# Side-chain swaps in a minibinder against a chorismate mutase domain

Target, a chorismate mutase domain-containing protein from the Terrabacteria group: MNLDELRAEIDRIDKDMMELFKKRMHVSFLIGQYKKEHQLPVLDLKRESELLEKRKQALHDDGLWPLYKEFIQEVMRLSKVNQQ

Starting minibinder, 78 residues: SREEQDQLDEDVLDLLFAARRDVDQWTAADLEFALKEARRIFRTTKNPRNRRRARELLRFLYRNAPAVRRRAAAKAAQ

In silico complex, binder last:
């Protein structure tokens, strides 16, 4: 497989990732509205720590974990921004 | 193992360091979680980088704890 074909494969993957990101952000917005309505805080560091640990175990790939950790932490940060 | 514990401690430190930017939104429970974890890591780690980061985090927490506690008390009175 040549570089152009690999880049095309990445483009296809990115399209799916964009659709999942939109869906995730929509759910995050709804969560934010729920929290406002019920006077719940957006931030919960203990819960985020527990979630991070669960994602590490679900990934089950110690070599990829350092990269995925950075990815999911940024997604969680953007989710909190969208909840506000 | 020691390497596994160092990675777990590093993951917690990374989360708490990033969370500093939102300290104005921390609840009292967030502060207590951060204090508990930073103190545990500082006292127990044999990894010099993790100990140094835990100490830096503790300085931040002690500096900001009064404001977080005041905001939590004001919200509870509403």
């Amino acid at each position: 497989m040549n570089l152009d074909e690999l880049r095309a494969e990445i483009d296809r993957i990115d399209k799916d990732m964009m659709e999942l990101f939109k869906k995730r952000m929509h759910v995050s917005f709804l969560i934010g509205q729920y929290k406002k309505e019920h006077q719940l805080p957006v931030l919960d560091l203990k819960r985020e720590s527990e979630l991070l640990e669960k994602r590490k175990q679900a990934l089950h790939d110690d070599g990829l974990w350092p990269l995925y950790k950075e990815f999911i932490q940024e997604v969680m940060r953007l989710s909190k921004v969208n909840q506000q | 193992s020691r390497e596994e514990q160092d990675q777990l401690d590093e993951d917690v430190l990374d989360l708490l360091f990033a969370a500093r930017r939102d300290v104005d939104q921390w609840t009292a429970a967030d502060l207590e979680f951060a204090l508990k974890e930073a103190r545990r890591i500082f006292r127990t780690t044999k990894n010099p980088r993790n100990r140094r980061r835990a100490r830096e985090l503790l300085r931040f927490l002690y500096r900001n704890a009064p404001a977080v506690r005041r905001r939590a008390a004001a919200k509870a009175a509403q």

The binder's first two helices and their connecting loop face the target's P41–D44 loop and nearby helices, which present nonpolar L45 and basic K56, K69 and R77. All structures and binding changes here are computed, with none measured. Each mutant is built on and compared with the baseline, the best design so far.

## 1. L15I/A19R/D30Y

Binder L15 rests against target E48 and S49, and binder A19 against target L45. Binder D30 meets target L43 and L45, hydrogen-bonding to the latter's backbone. Given these swaps, the design is expected to bind worse, and the baseline stands. No reliable pose emerges, and no single swap can be blamed.

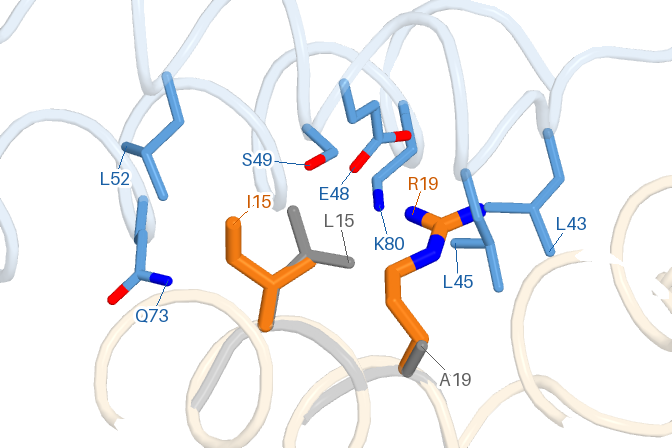
L15I/A19R is overlaid on the earlier pose near target L45, E48 and S49, with old side chains gray, new ones orange and target residues blue. In every panel, a dashed line is a polar contact in that particular model; the text goes by what most predictions agree on, which may be fewer bonds.

## 2. Q25R/K75E

Binder Q25, in helix 1, hydrogen-bonds to target Q84, while binder K75, in helix 3, has no lasting contact. The mutant is predicted to be about as good a binder as the baseline and is not kept. Its placement is too uncertain to interpret.

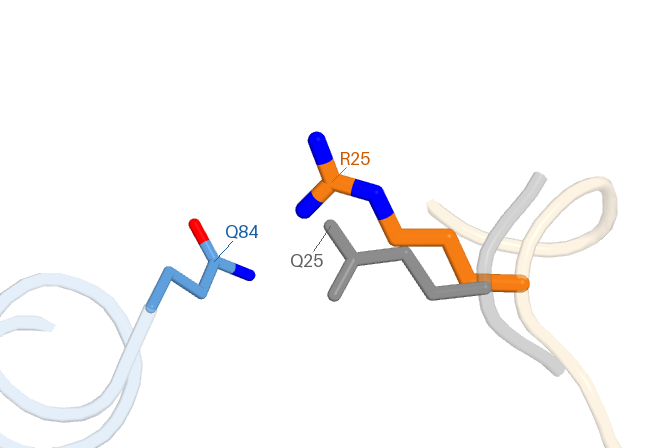
Q25R is shown with target Q84.

## 3. T27I/D30K/F33E

The binder's loop residue T27 touches target P41. In helix 2, D30 bonds to the target's L45 backbone, and F33 covers target L45, K46 and S49. The computed effect on binding is unfavorable, and the swaps are dropped. The pose is unresolved, but lysine cannot accept a hydrogen bond as aspartate does, which may contribute.

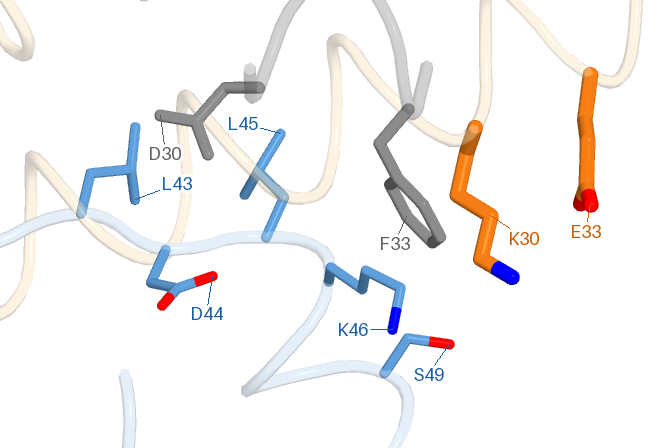
D30K/F33E is overlaid on the earlier pose beside target L43 through K46 and S49.

## 4. D14N

Binder D14, in helix 1, forms a salt bridge with target K69. In the model, the mutant binds less strongly than the baseline, so D14 stays. Although the new contacts are uncertain, asparagine is nearly the same size and uncharged, suggesting that the negative charge matters.

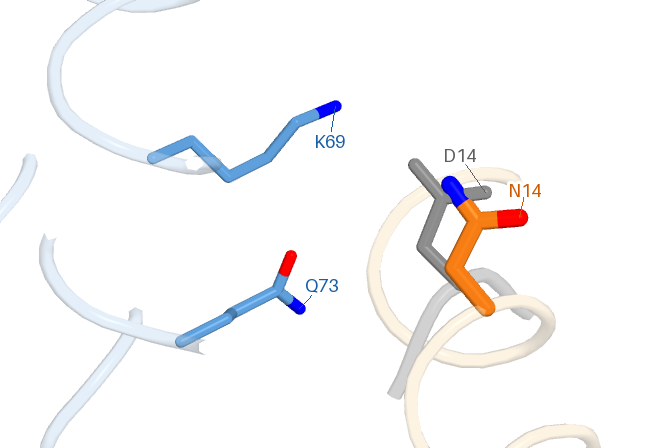
D14N is shown with target K69 and Q73.

## 5. D11E

Binder D11, in helix 1, pairs with target K56 and K69 and both touches and hydrogen-bonds to target W65. With this swap, the design is predicted to bind worse, and D11 is retained. There is no dependable pose. Because the charge is unchanged, the extra methylene may misplace the carboxylate.

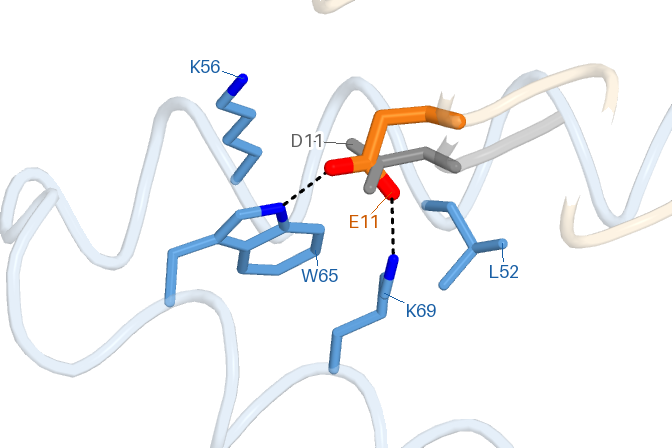
D11E is shown with target L52, K56, W65 and K69.

## 6. Q25R/F33E

Binder Q25 hydrogen-bonds to target Q84, and binder F33 lies across target L45, K46 and S49. The mutant is modelled as a better binder than the baseline and replaces it.

The pose shifts. R25 lies against target V81 and Q84, and E33 against target P41 and L43, near the like-charged D44. Binder D11 leaves target K56 and W65 for S49 and L52, close to E53. Both swaps appeared earlier with other partners and brought no gain, so the benefit may depend on the combination.

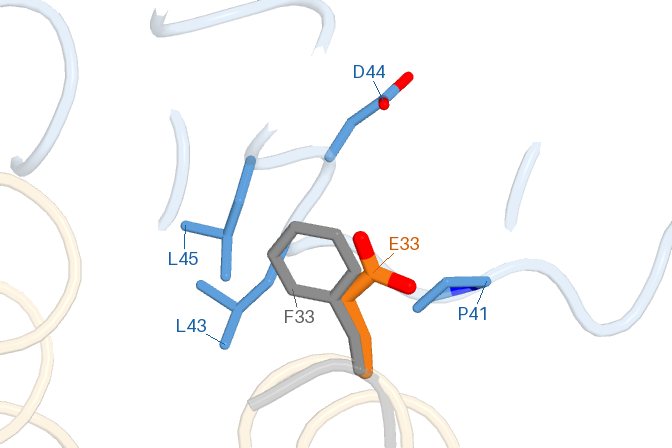
F33E is shown near target P41, L43, D44 and L45, with the old binder overlaid on the new pose.

## 7. L8R/L16K/R21E

Along binder helix 1, L8 touches target S49 and L16 touches target L45, while R21 pairs with target E74 and leans on target R77. The predicted effect is strongly unfavorable, leaving the baseline unchanged. The mutant cannot be placed reliably. Plausible costs include a charge against nonpolar target L45 and repulsion from target E74.

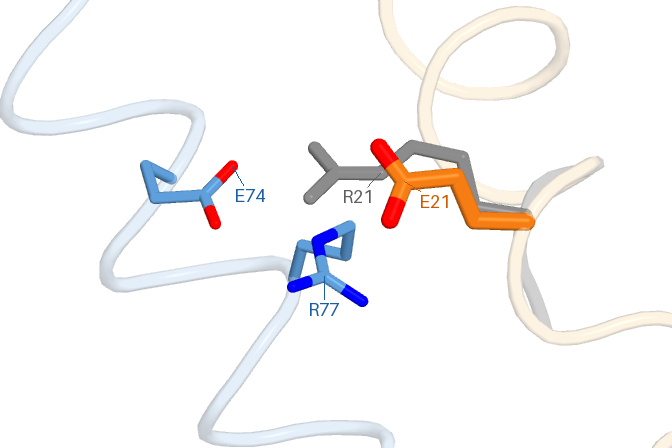
R21E is overlaid on the earlier pose beside target E74 and R77.

## 8. Q7E/F17Q/F60W

Binder Q7, in helix 1, only grazes target E53 and K69. Binder F17 and F60, in helices 1 and 3, make no persistent target contact. This mutant is computed to bind more strongly, and all three swaps carry forward. E7 forms a salt bridge with target K56, which may outweigh repulsion from nearby E53. Q17 and W60 remain off the interface, though indirect contributions are possible.

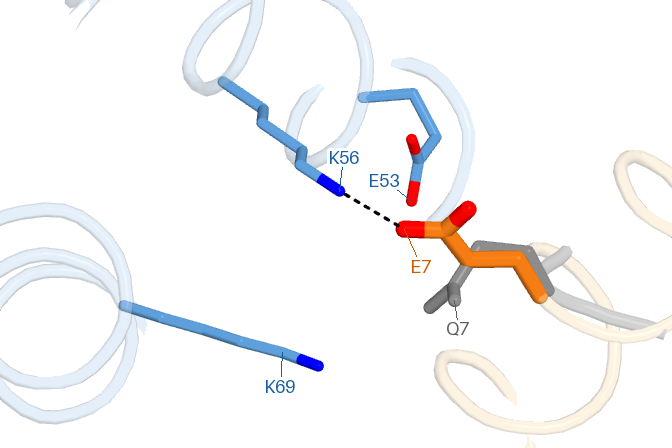
Q7E is shown with target E53, K56 and K69.

## 9. A29L

Binder A29, in helix 2, touches only target P41. Given leucine here, the design is expected to bind better, and it becomes the baseline. L29 spans target Q39, L40 and P41, so the larger side chain probably helps by burying more nonpolar surface against this loop.

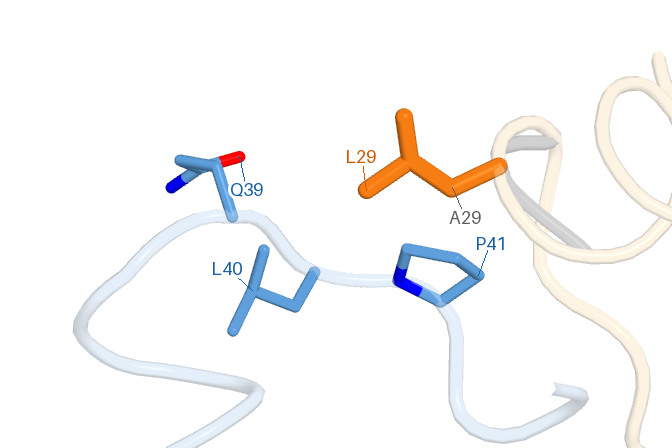
A29L is shown with target Q39, L40 and P41.

## 10. R21W/D30V/E33L

Binder R21 pairs with target E74. Binder D30 now hydrogen-bonds to the backbone of target V42 and L43, and binder E33 rests on target P41 and L43. The mutant is predicted to be a far worse binder than the baseline and is discarded. No trustworthy pose is available, but these hydrophobic side chains cannot reproduce the salt bridge or the carboxylate's hydrogen bonds, a likely cost.

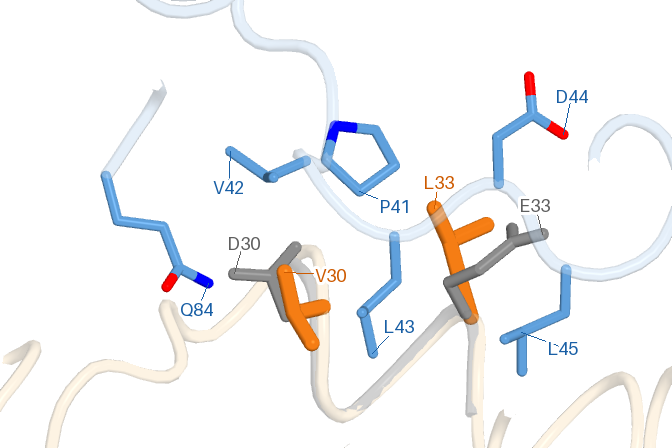
D30V/E33L is overlaid on the earlier pose beside target P41 through L45 and Q84.

## 11. A18I

Binder A18, in helix 1, scarcely reaches target R77. The modelled effect is favorable, and the swap is kept. I18 sits against target Q73 and R77, probably filling a gap along the nonpolar stems of these polar side chains. Binder D11 also comes close to like-charged target E53.

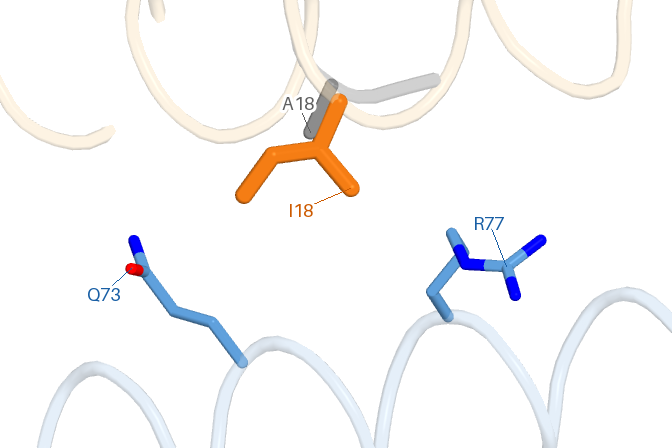
A18I is shown with target Q73 and R77.

## 12. N47S

N47 lies in a binder loop without stable target contact. The mutant is predicted to bind about as strongly as the baseline, which is retained. S47 likewise stays clear of the target, consistent with a neutral result.

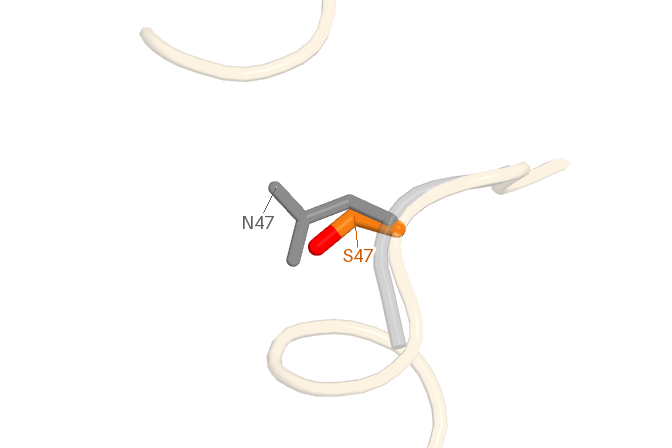
N47S is shown with no target residue near enough to draw.

## 13. Q17A/E33D/L57H

Binder E33 touches target P41 and L43 near D44, whereas binder Q17 and L57 (helix 3) have no regular target partner. With these swaps, the design is expected to bind better, and it becomes the baseline.

D33 keeps those contacts and adds a hydrogen bond to the target's L45 backbone. Binder A19 and E37 gain contact with target L43 and K46, respectively, while binder D22 and D30 lose target V81 and P41. The shorter acid may fit the backbone better, although its effect is not isolated.

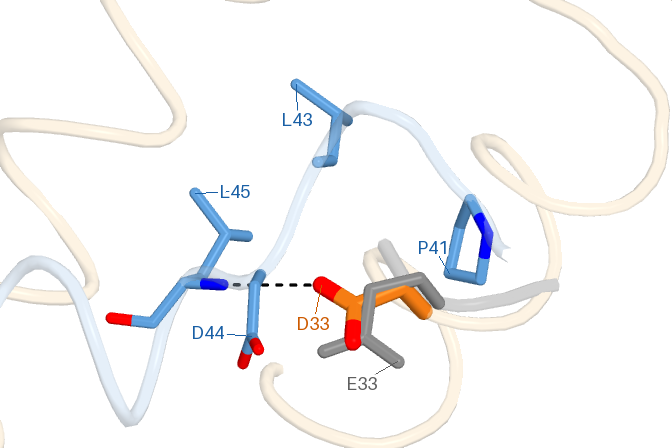
E33D is shown with target P41, L43, D44 and L45.

## 14. L29R

Binder L29 covers target Q39, L40 and P41. The mutant is computed to be a worse binder than the baseline, so leucine stays. R29 touches the same residues and adds a hydrogen bond to the Q39 backbone, so contacts alone do not explain the loss. Partly burying a charge may cost more than the bond returns.

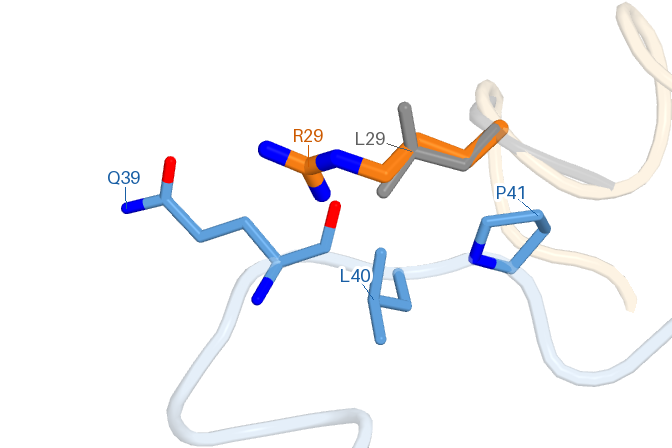
L29R is shown with target Q39, L40 and P41.

## 15. D22E/A34E

Binder D22, in helix 1, forms a salt bridge with target R77, and binder A34, in helix 2, just brushes target L43 and L45. The predicted effect is strongly unfavorable, and neither swap is kept.

E22 retains the bridge and reaches target V81, while E34 presses on target L43 and L45. Binder L8 and L15 gain contacts, but D33 loses target L43 and its backbone bond, and binder E37 loses target L45. A larger, charged residue at 34 may disrupt this nonpolar patch, though D22E could share the blame.

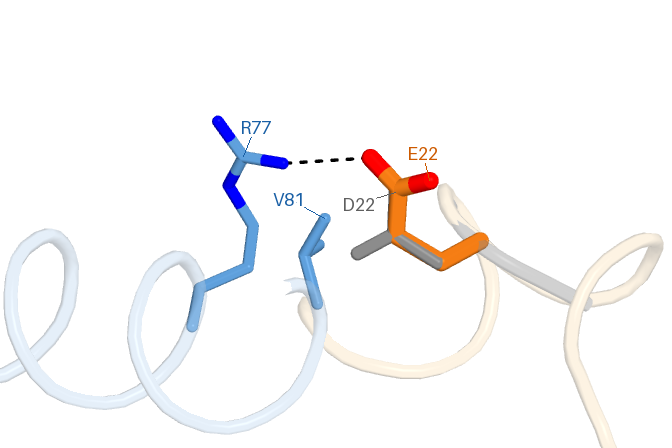
D22E is shown with target R77 and V81.

## 16. I18A/R25Q/D33F

These swaps restore starting residues. Binder I18 meets target Q73 and R77, R25 meets target V81, and D33 touches target P41 and L43 while bonding to the L45 backbone. In the model, the mutant binds far less strongly than the baseline and is rejected.

A18 hardly reaches target R77, Q25 touches target Q84 instead of V81, and F33 keeps only target P41. Binder E37 also loses target L45 and K46. Reduced packing and the missing hydrogen bond probably combine.

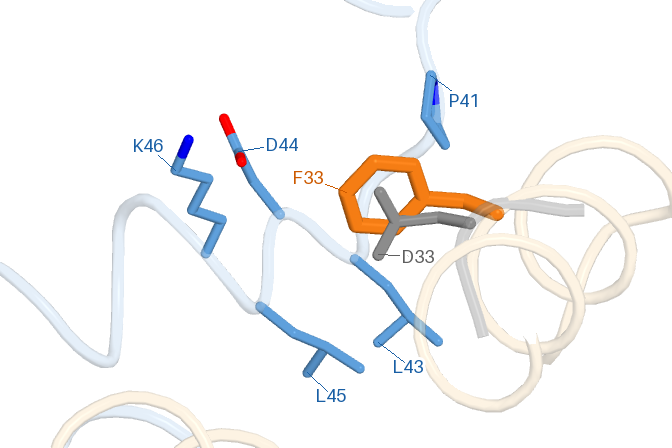
D33F is shown with target P41 and L43 through K46.

## The resulting design

The best design overall is mutant 13, which carries Q7E/F17A/A18I/Q25R/A29L/F33D/L57H/F60W relative to the start. It is predicted to bind far better than the starting design, with a confidently modelled interface.

Final sequence: SREEQDELDEDVLDLLAIARRDVDRWTALDLEDALKEARRIFRTTKNPRNRRRAREHLRWLYRNAPAVRRRAAAKAAQ

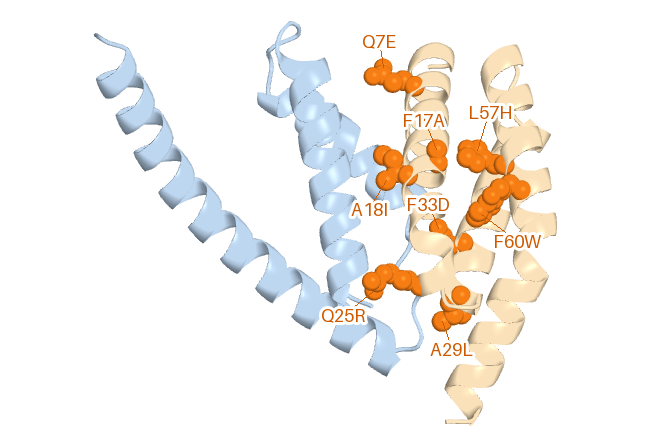
The whole final complex shows the target in pale blue, the binder in pale orange and side chains that differ from the start as orange spheres.

## What the predictions favor

Along the target's Q39–L45 stretch, the predictions favor nonpolar contact combined with backbone hydrogen bonds. Leucine at binder position 29 outperforms alanine and arginine, while binder V12, L16, A19 and W26 cover target L43 and L45. Aspartates at 30 and 33 supply the hydrogen bonds, though neither position is tested alone.

Along the target's helices, they favor complementary charges: binder E7 opposite target K56, D11 and D14 opposite target K69, R21 opposite target E74, and D22 opposite target R77. Isoleucine at 18 adds useful packing on target Q73 and R77, and binder R25 rests on target V81.

The clearest changes to avoid are neutralizing D14 or lengthening D11, both tested on the starting design, and placing arginine at 29. Combined swaps also argue, less directly, against replacing D30 or R21, putting bulky hydrophobic residues at 33, or introducing charge at 16 or 34 beside the target's leucines.